Substitutions in a minibinder against bacterial dihydrofolate reductase

Target sequence: MRISTIAAVASNGVIGKDNGLVWSLPTDMRFFMETTAGHVVITGRKNYESIPEKYRPLKGRTNIVITRNRDYRAEGAIVVHDLRDALDKAHAMGETECFIIGGGQIYRHALVGNMVDTQYITHVDASPEGDAYYPENAWSNWSEEQLQSHDADEKHDHAYVIKRYERPSS

Starting binder sequence: MKYTIEEVVEAIEEASKKGLQKEAGFAYDHYKDVPYEELSKEDFALAALWLVIEEGLTPEEAVKKFANN

Computed backbone of the complex, before any changes:
């Protein structure tokens, strides 16, 4: 099973703040939807709850939510208590590519643990204030492929480039 | 159609004025495979608003495209 991350990351490493996303990028949202459609998505509880309740779980995807709260219930989602269990469930379901969609602690656990095969990163040309970060140097020495680029416009607060990073060959 | 095109266009414009652009993407992803007849006017408009934003369609074009999905 391929283990992938997908994230929008500012120039200063910010991925979010207490009140959610710090920018609006409609075309990056399309990329997220198309890339994850039909796959298992793995998320921490706080990131899951940042999705408006009406749209949870993300339709057309198996949603696996990681929380230490043993009493947590998420209708239509699978609740687990660590990242290893989430990955094991995705594998047992016959998933070929699962997506870690955040938040910052989950990205860090996966990347520091060397579990990730592919990183889909939207590089946002901004340096906002934030309190959630993508791990530093996470794609150092990874092969890269540019998938899309978009200039800032009236509907996009910032320019961005979407890249796919693949784990180096052993 | 359960609503006139004009009714949905007006609702799209209201959603845009309220700054619901982030919600529009989630709404489109959620409702794109649901018959539009099952949606409230507000849900239809919010999902169609995403087509205005993403594809640069007019509100009328977005309503017609979403309804024919």
């Amino acid at each position: 099973m391929r283990i992938s991350t997908i994230a929008a990351v500012a120039s200063n490493g910010v991925i979010g703040k207490d009140n959610g996303l710090v920018w609006s990028l409609p075309t990056d949202m399309r990329f997220f939807m198309e890339t994850t459609a039909g796959h298992v998505v793995i998320t921490g509880r706080k990131n899951y709850e940042s999705i408006p309740e009406k749209y949870r779980p993300l339709k057309g995807r198996t949603n696996i939510v990681i929380t230490r709260n043993r009493d947590y219930r998420a209708e239509g989602a699978i609740v687990v208590h660590d990242l290893r269990d989430a990955l094991d469930k995705a594998h047992a379901m016959g998933e070929t590519e699962c997506f870690i969609i955040g938040g910052g602690q989950i990205y860090r656990h996966a990347l520091v643990g060397n579990m990730v095969d592919t990183q889909y990163i939207t590089h946002v040309d901004a340096s906002p204030e934030g309190d959630a970060y993508y791990p530093e140097n996470a794609w150092s020495n990874w092969s890269e492929e540019q998938l899309q680029s978009h200039d800032a416009d009236e509907k996009h607060d910032h320019a961005y480039v979407i890249k796919r990073y693949e784990r180096p060959s052993s | 159609m359960k609503y006139t095109i004009e009714e949905v266009v007006e609702a799209i414009e209201e959603a845009s004025k309220k700054g619901l652009q982030k919600e529009a993407g989630f709404a489109y992803d959620h409702y794109k495979d649901v018959p539009y007849e099952e949606l409230s006017k507000e849900d239809f408009a919010l999902a169609a608003l995403w087509l205005v934003i993403e594809e640069g369609l007019t509100p009328e074009e977005a309503v017609k495209k979403f309804a024919n999905n």

The site on the target includes a helix carrying Pro26, Thr27, Met29, Arg30 and Met33, and a loop region carrying Ile51, Pro52, Lys54, Tyr55, Leu58 and Lys59. The 69-residue binder meets it with its second and third helices. All structures and binding effects here, however plausible, are computed and not measured.

Design 1. Against the target, D43I makes for a much worse predicted binder. The binder's Asp43, in helix 3, forms a salt bridge with the target's Lys54. Isoleucine cannot pair with that charge, which may explain the loss, but the variant has no reliable modelled pose in which to check.

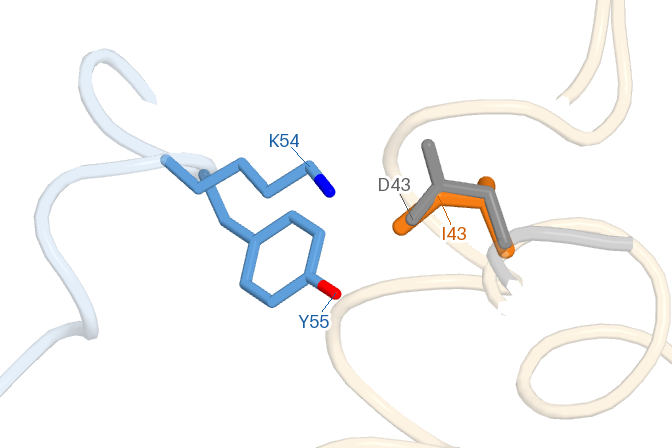
D43I laid onto the earlier design's pose near Lys54 and Tyr55, with the old side chain gray, the new one orange and target residues blue. Here and below, any dashes link polar atoms that lie close in one sampled model; the text counts only contacts that most of the models share.

Design 2. For K22R/V34I, predicted binding is level with the best design so far, and the pair is not kept. In helix 2, Lys22 only grazes the target's Leu21, whereas arginine packs against it and hydrogen-bonds to the backbone of the target's Ser50. Loop position 34 stays marginal to the target's Lys59. The binder's Glu55 loses its salt bridge to the target's Arg30, perhaps offsetting the new contacts.

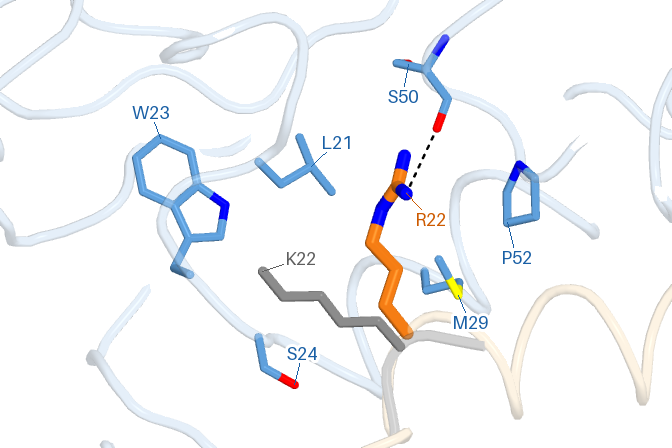
K22R near the target's Leu21, Trp23 and Ser50.

Design 3. With A27M, predicted binding worsens sharply. The binder's Ala27, in helix 2, lies against the target's Tyr55. The variant cannot be placed with confidence; a long side chain probably lacks room where a methyl group fits.

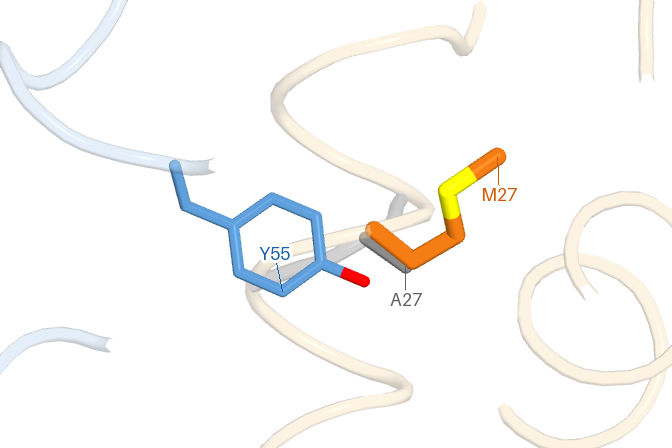
A27M beside the target's Tyr55.

Design 4. G25N/F26I makes for a far weaker predicted binder, with no dependable pose. In helix 2, Gly25 skims the target's Met29 and Met33, while Phe26 nestles among the target's Met29, Ile51, Pro52, Tyr55 and Leu58. Asparagine may crowd the methionines, or isoleucine may fill the hydrophobic pocket poorly; the two effects cannot be separated.

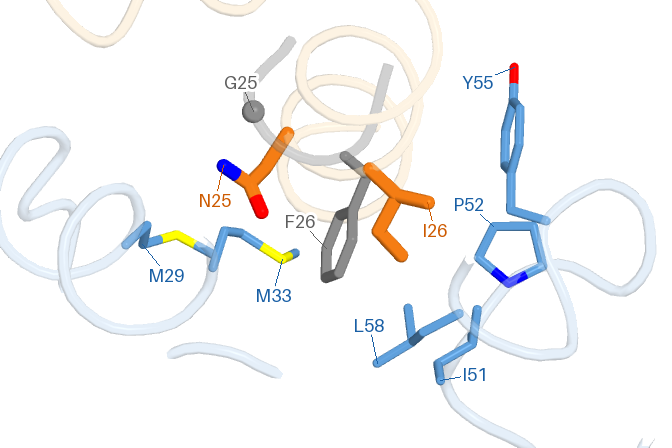
G25N/F26I among the target's Met29, Met33, Ile51, Pro52, Tyr55 and Leu58.

Design 5. For D29Y, the result is a predicted gain over the best design so far, and it is carried forward. Asp29, in helix 2, packs on the target's Met33 and pairs with its Arg61. Tyrosine keeps the packing and gives up the salt bridge. The binder's Phe26 now also reaches Met33, while its Trp50 loses contact with the target's Arg30. An aromatic ring plausibly suits the methionine surface better than a carboxylate does.

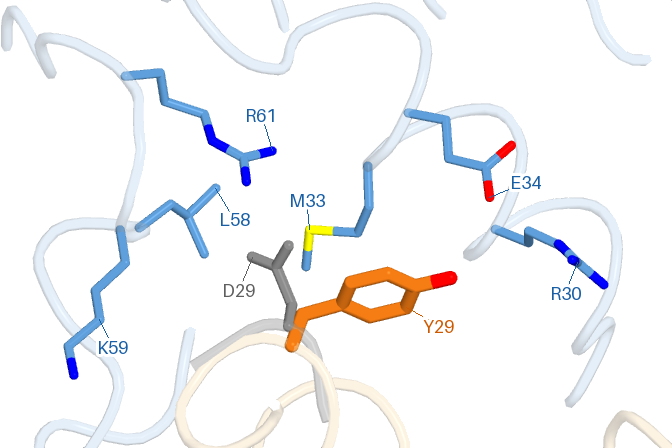
D29Y near the target's Arg30, Met33, Glu34 and Arg61.

Design 6. With W50F/I53L, predicted binding improves, and both helix 3 substitutions are kept. Trp50 rests on the target's Pro26 and Met29; phenylalanine retains these and adds Arg30. Leucine at 53 keeps isoleucine's contact with the target's Pro26 and extends to Lys155. Elsewhere, the binder's Lys22 gains packing on the target's Trp23 and Ser24, and its Tyr29 hydrogen-bonds to the target's Glu34. The smaller ring may let the helices settle closer, though neither substitution can be credited alone.

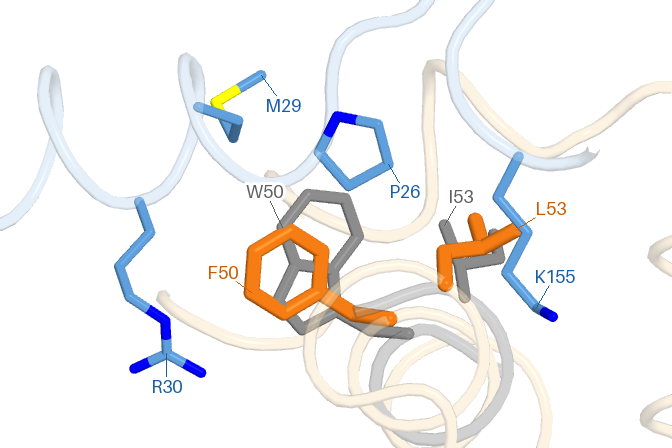
W50F/I53L against the target's Pro26, Met29, Arg30 and Lys155.

Design 7. K22W makes for an essentially unchanged predicted binder and is set aside. Lys22 hydrogen-bonds to the backbone of the target's Leu21 and lies against Trp23 and Ser24. Tryptophan exchanges these for packing on the target's Met29, apparently an even trade.

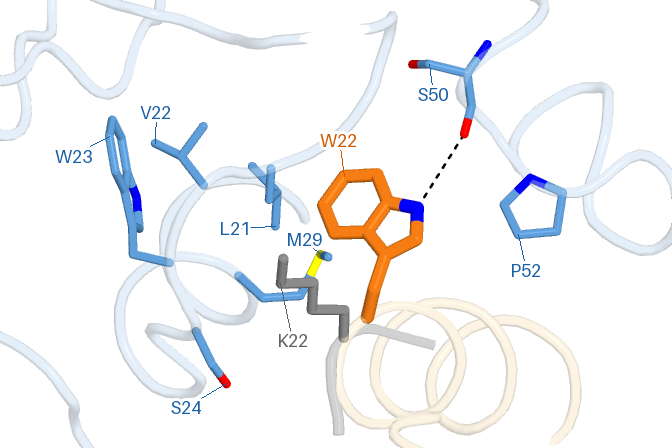
K22W near the target's Leu21, Trp23, Ser24 and Met29.

Design 8. For H30K, the prediction is parity with the best design so far, so histidine stays. In helix 2, His30 packs on the target's Tyr55 and makes a backbone hydrogen bond to Lys59. Lysine preserves both and adds a hydrogen bond to the backbone of the target's Lys54. The binder's Lys22, however, loses its hold on the target's Leu21, Trp23 and Ser24, which may cancel any benefit.

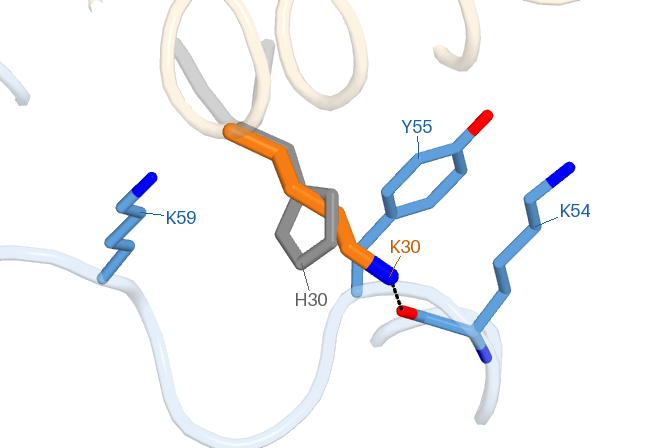
H30K beside the target's Lys54, Tyr55 and Lys59.

Design 9. With F26Y, predicted binding holds, and the substitution is not adopted. Tyrosine touches the same target residues as phenylalanine: Met29, Met33, Ile51, Pro52, Tyr55 and Leu58. The ring seems to do the work, and the hydroxyl finds no hydrogen-bond partner on the target.

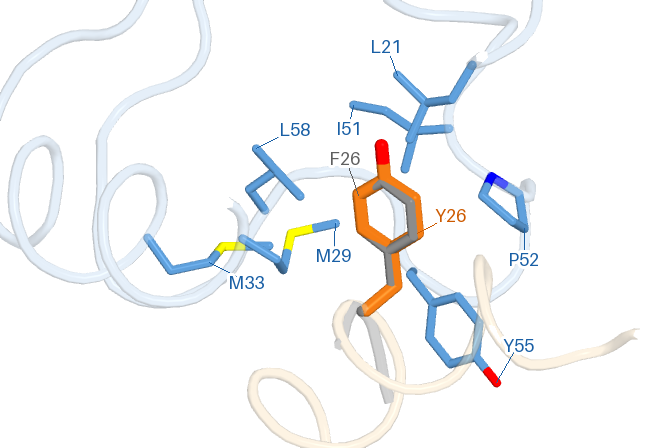
F26Y among the target's Met29, Met33, Ile51, Pro52, Tyr55 and Leu58.

Design 10. F26M/Y29Q makes for a much worse predicted binder, whose position on the target is uncertain. It removes both the Phe26 ring from the pocket and the Tyr29 ring from the target's Arg30, Met33 and Glu34. Flexible side chains probably replace these flat surfaces poorly, but each substitution's share of the loss is unknown.

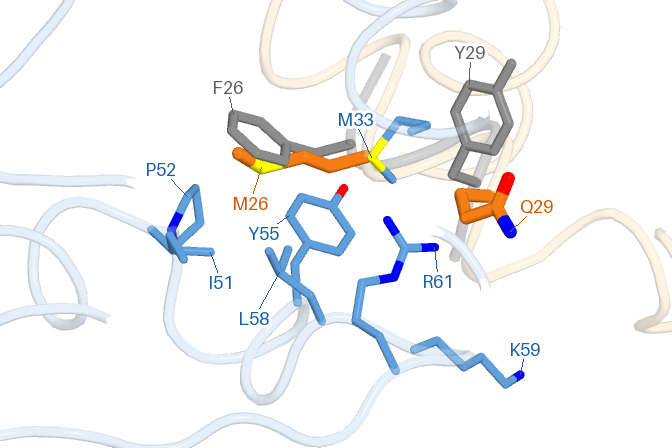
F26M/Y29Q near the target's Met33, Ile51, Tyr55 and Leu58.

Design 11. For E54V, the result is a predicted gain, and this becomes the best design so far. Glu54, in helix 3, packs on the target's Pro26, Thr27 and Arg30, with a hydrogen bond to Thr27 and a salt bridge to Arg30. Valine retains only the packing. The binder's Glu55 also loses its bridge to Arg30, and its Lys22 leaves the target's Trp23. The contact changes do not explain the gain; possibly a compact nonpolar group costs less to bury here than a charge.

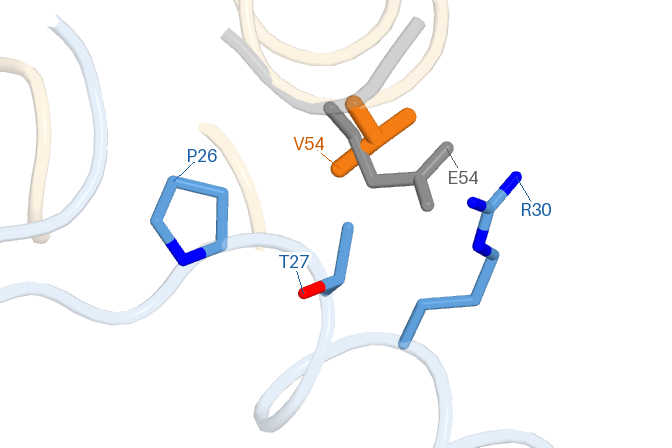
E54V against the target's Pro26, Thr27 and Arg30.

Design 12. With A27F, predicted binding worsens greatly. Phenylalanine still packs on the target's Tyr55, as alanine does. The binder's His30 gains packing on the target's Lys59, while its Tyr29 loses the target's Arg30. These modest shifts hardly account for the drop but, as with methionine, extra bulk may disturb how helix 2 sits.

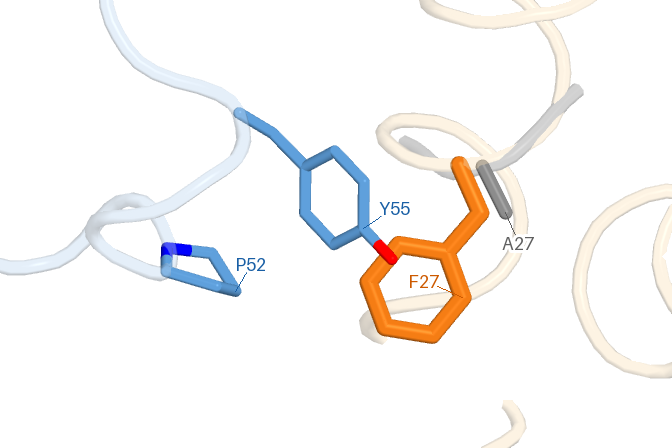
A27F near the target's Pro52 and Tyr55.

Design 13. A27G/H30R makes for a far worse predicted binder. Glycine all but loses alanine's contact with the target's Tyr55. Arginine keeps histidine's contacts, adds hydrogen bonds to the target backbone at Tyr55 and Pro57, and packs on Lys59. The binder's Tyr31 also meets Tyr55, but its Lys22 leaves the target's Leu21 and Ser24, and its Phe50 leaves Pro26. Since lysine is tolerated at 30, the missing methyl group and glycine's weak helix preference are likely causes, though arginine is not tested alone.

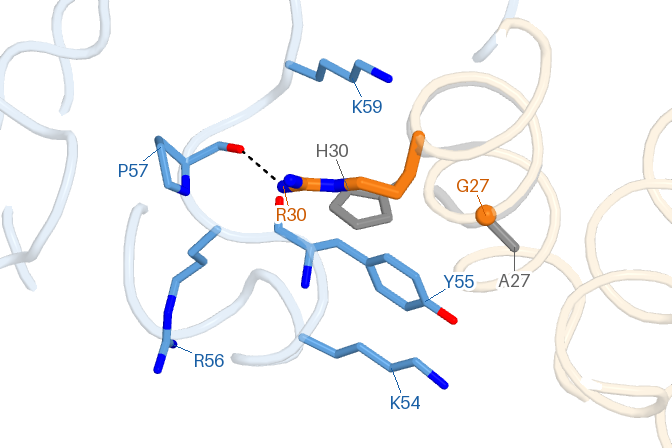
A27G/H30R near the target's Tyr55, Pro57 and Lys59.

Design 14. For F26Y, now alongside Val54, the prediction is parity with the best design so far, and phenylalanine stays. The pocket contacts are again unchanged, supporting the view that either ring fits. The binder's Lys22 regains the target's Trp23 without evident benefit.

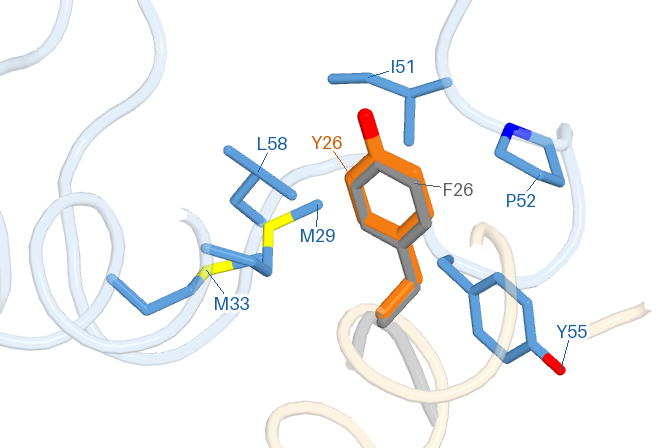
F26Y with the target's Met29, Met33, Ile51, Pro52, Tyr55 and Leu58.

Design 15. With K22D/V54A, predicted binding worsens. Aspartate at 22 loses lysine's hydrogen bond to the target's Leu21 and its packing on Ser24, and only brushes that loop. Alanine at 54 keeps the target's Pro26 but falls short of Thr27 and Arg30, which valine reaches. Either shortened side chain could be responsible.

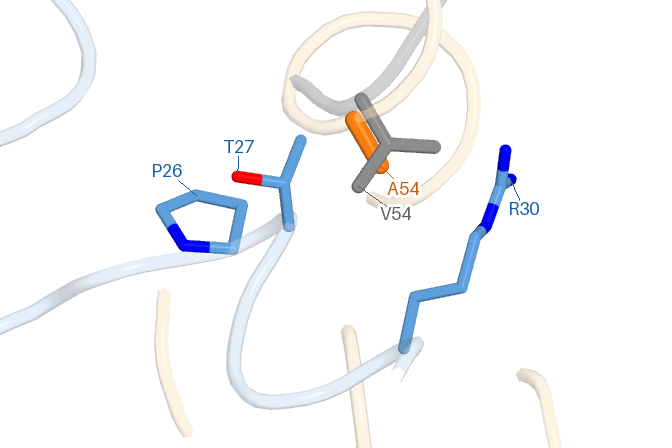
V54A near the target's Pro26, Thr27 and Arg30.

Design 16. F26A makes for a much weaker predicted binder. Alanine retains only the target's Tyr55, giving up Met29, Met33, Ile51, Pro52 and Leu58. This single substitution is the clearest evidence that the hydrophobic pocket needs filling.

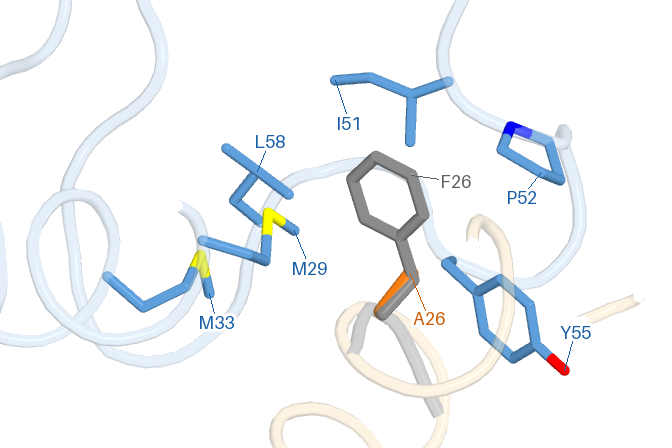
F26A amid the target's Met29, Met33, Ile51, Pro52, Tyr55 and Leu58.

Design 17. For Y29D, the result is a predicted loss relative to the best design so far. Aspartate keeps the target's Met33 and restores the salt bridge to Arg61, but loses tyrosine's packing on Arg30 and Glu34 and its hydrogen bond to Glu34. In agreement with design 5, the ring appears to be worth more than the charge pair.

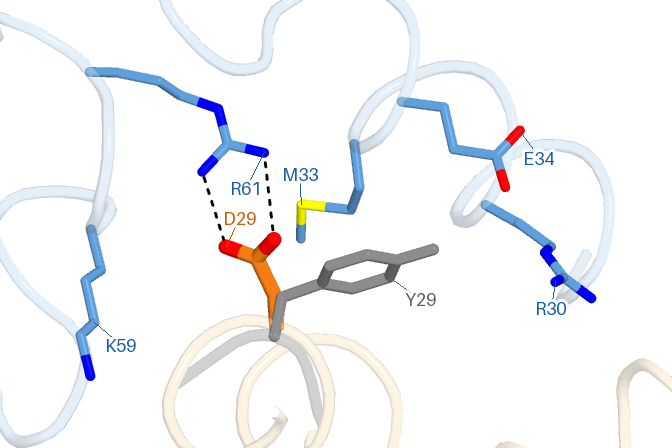
Y29D near the target's Arg30, Met33, Glu34 and Arg61.

The best design overall is design 11, carrying D29Y/W50F/I53L/E54V. It is predicted to bind far better than the starting binder, and its interface is modelled with confidence.

Final binder sequence: MKYTIEEVVEAIEEASKKGLQKEAGFAYYHYKDVPYEELSKEDFALAALFLVLVEGLTPEEAVKKFANN

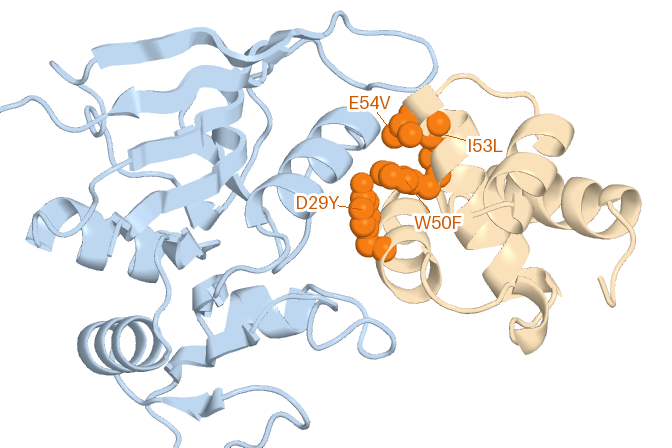
The whole final complex, with the target pale blue, the binder pale orange and the side chains that differ from the start as orange spheres.

On helix 2, the predictions favor phenylalanine or tyrosine at 26 to fill the target's pocket of Met29, Met33, Ile51, Pro52, Tyr55 and Leu58. They favor alanine at 27, against the target's Tyr55, and tyrosine at 29, across its Arg30, Met33 and Glu34. On helix 3, they favor Asp43 opposite the target's Lys54, and a nonpolar face against the target helix from Pro26 to Arg30: Phe50 and Leu53, tested only together, and Val54. Binder positions 22 and 30 are more forgiving, accepting tryptophan and lysine respectively.

The predictions argue against losing the ring at 26, adding bulk at 27 or replacing Asp43 with a hydrophobic residue. Glycine at 27 and short side chains at 22 and 54 are suspect, though seen only in pairs. Salt bridges need judging individually: the one to the target's Lys54 appears important, while at binder positions 29 and 54 uncharged packing is predicted to serve better.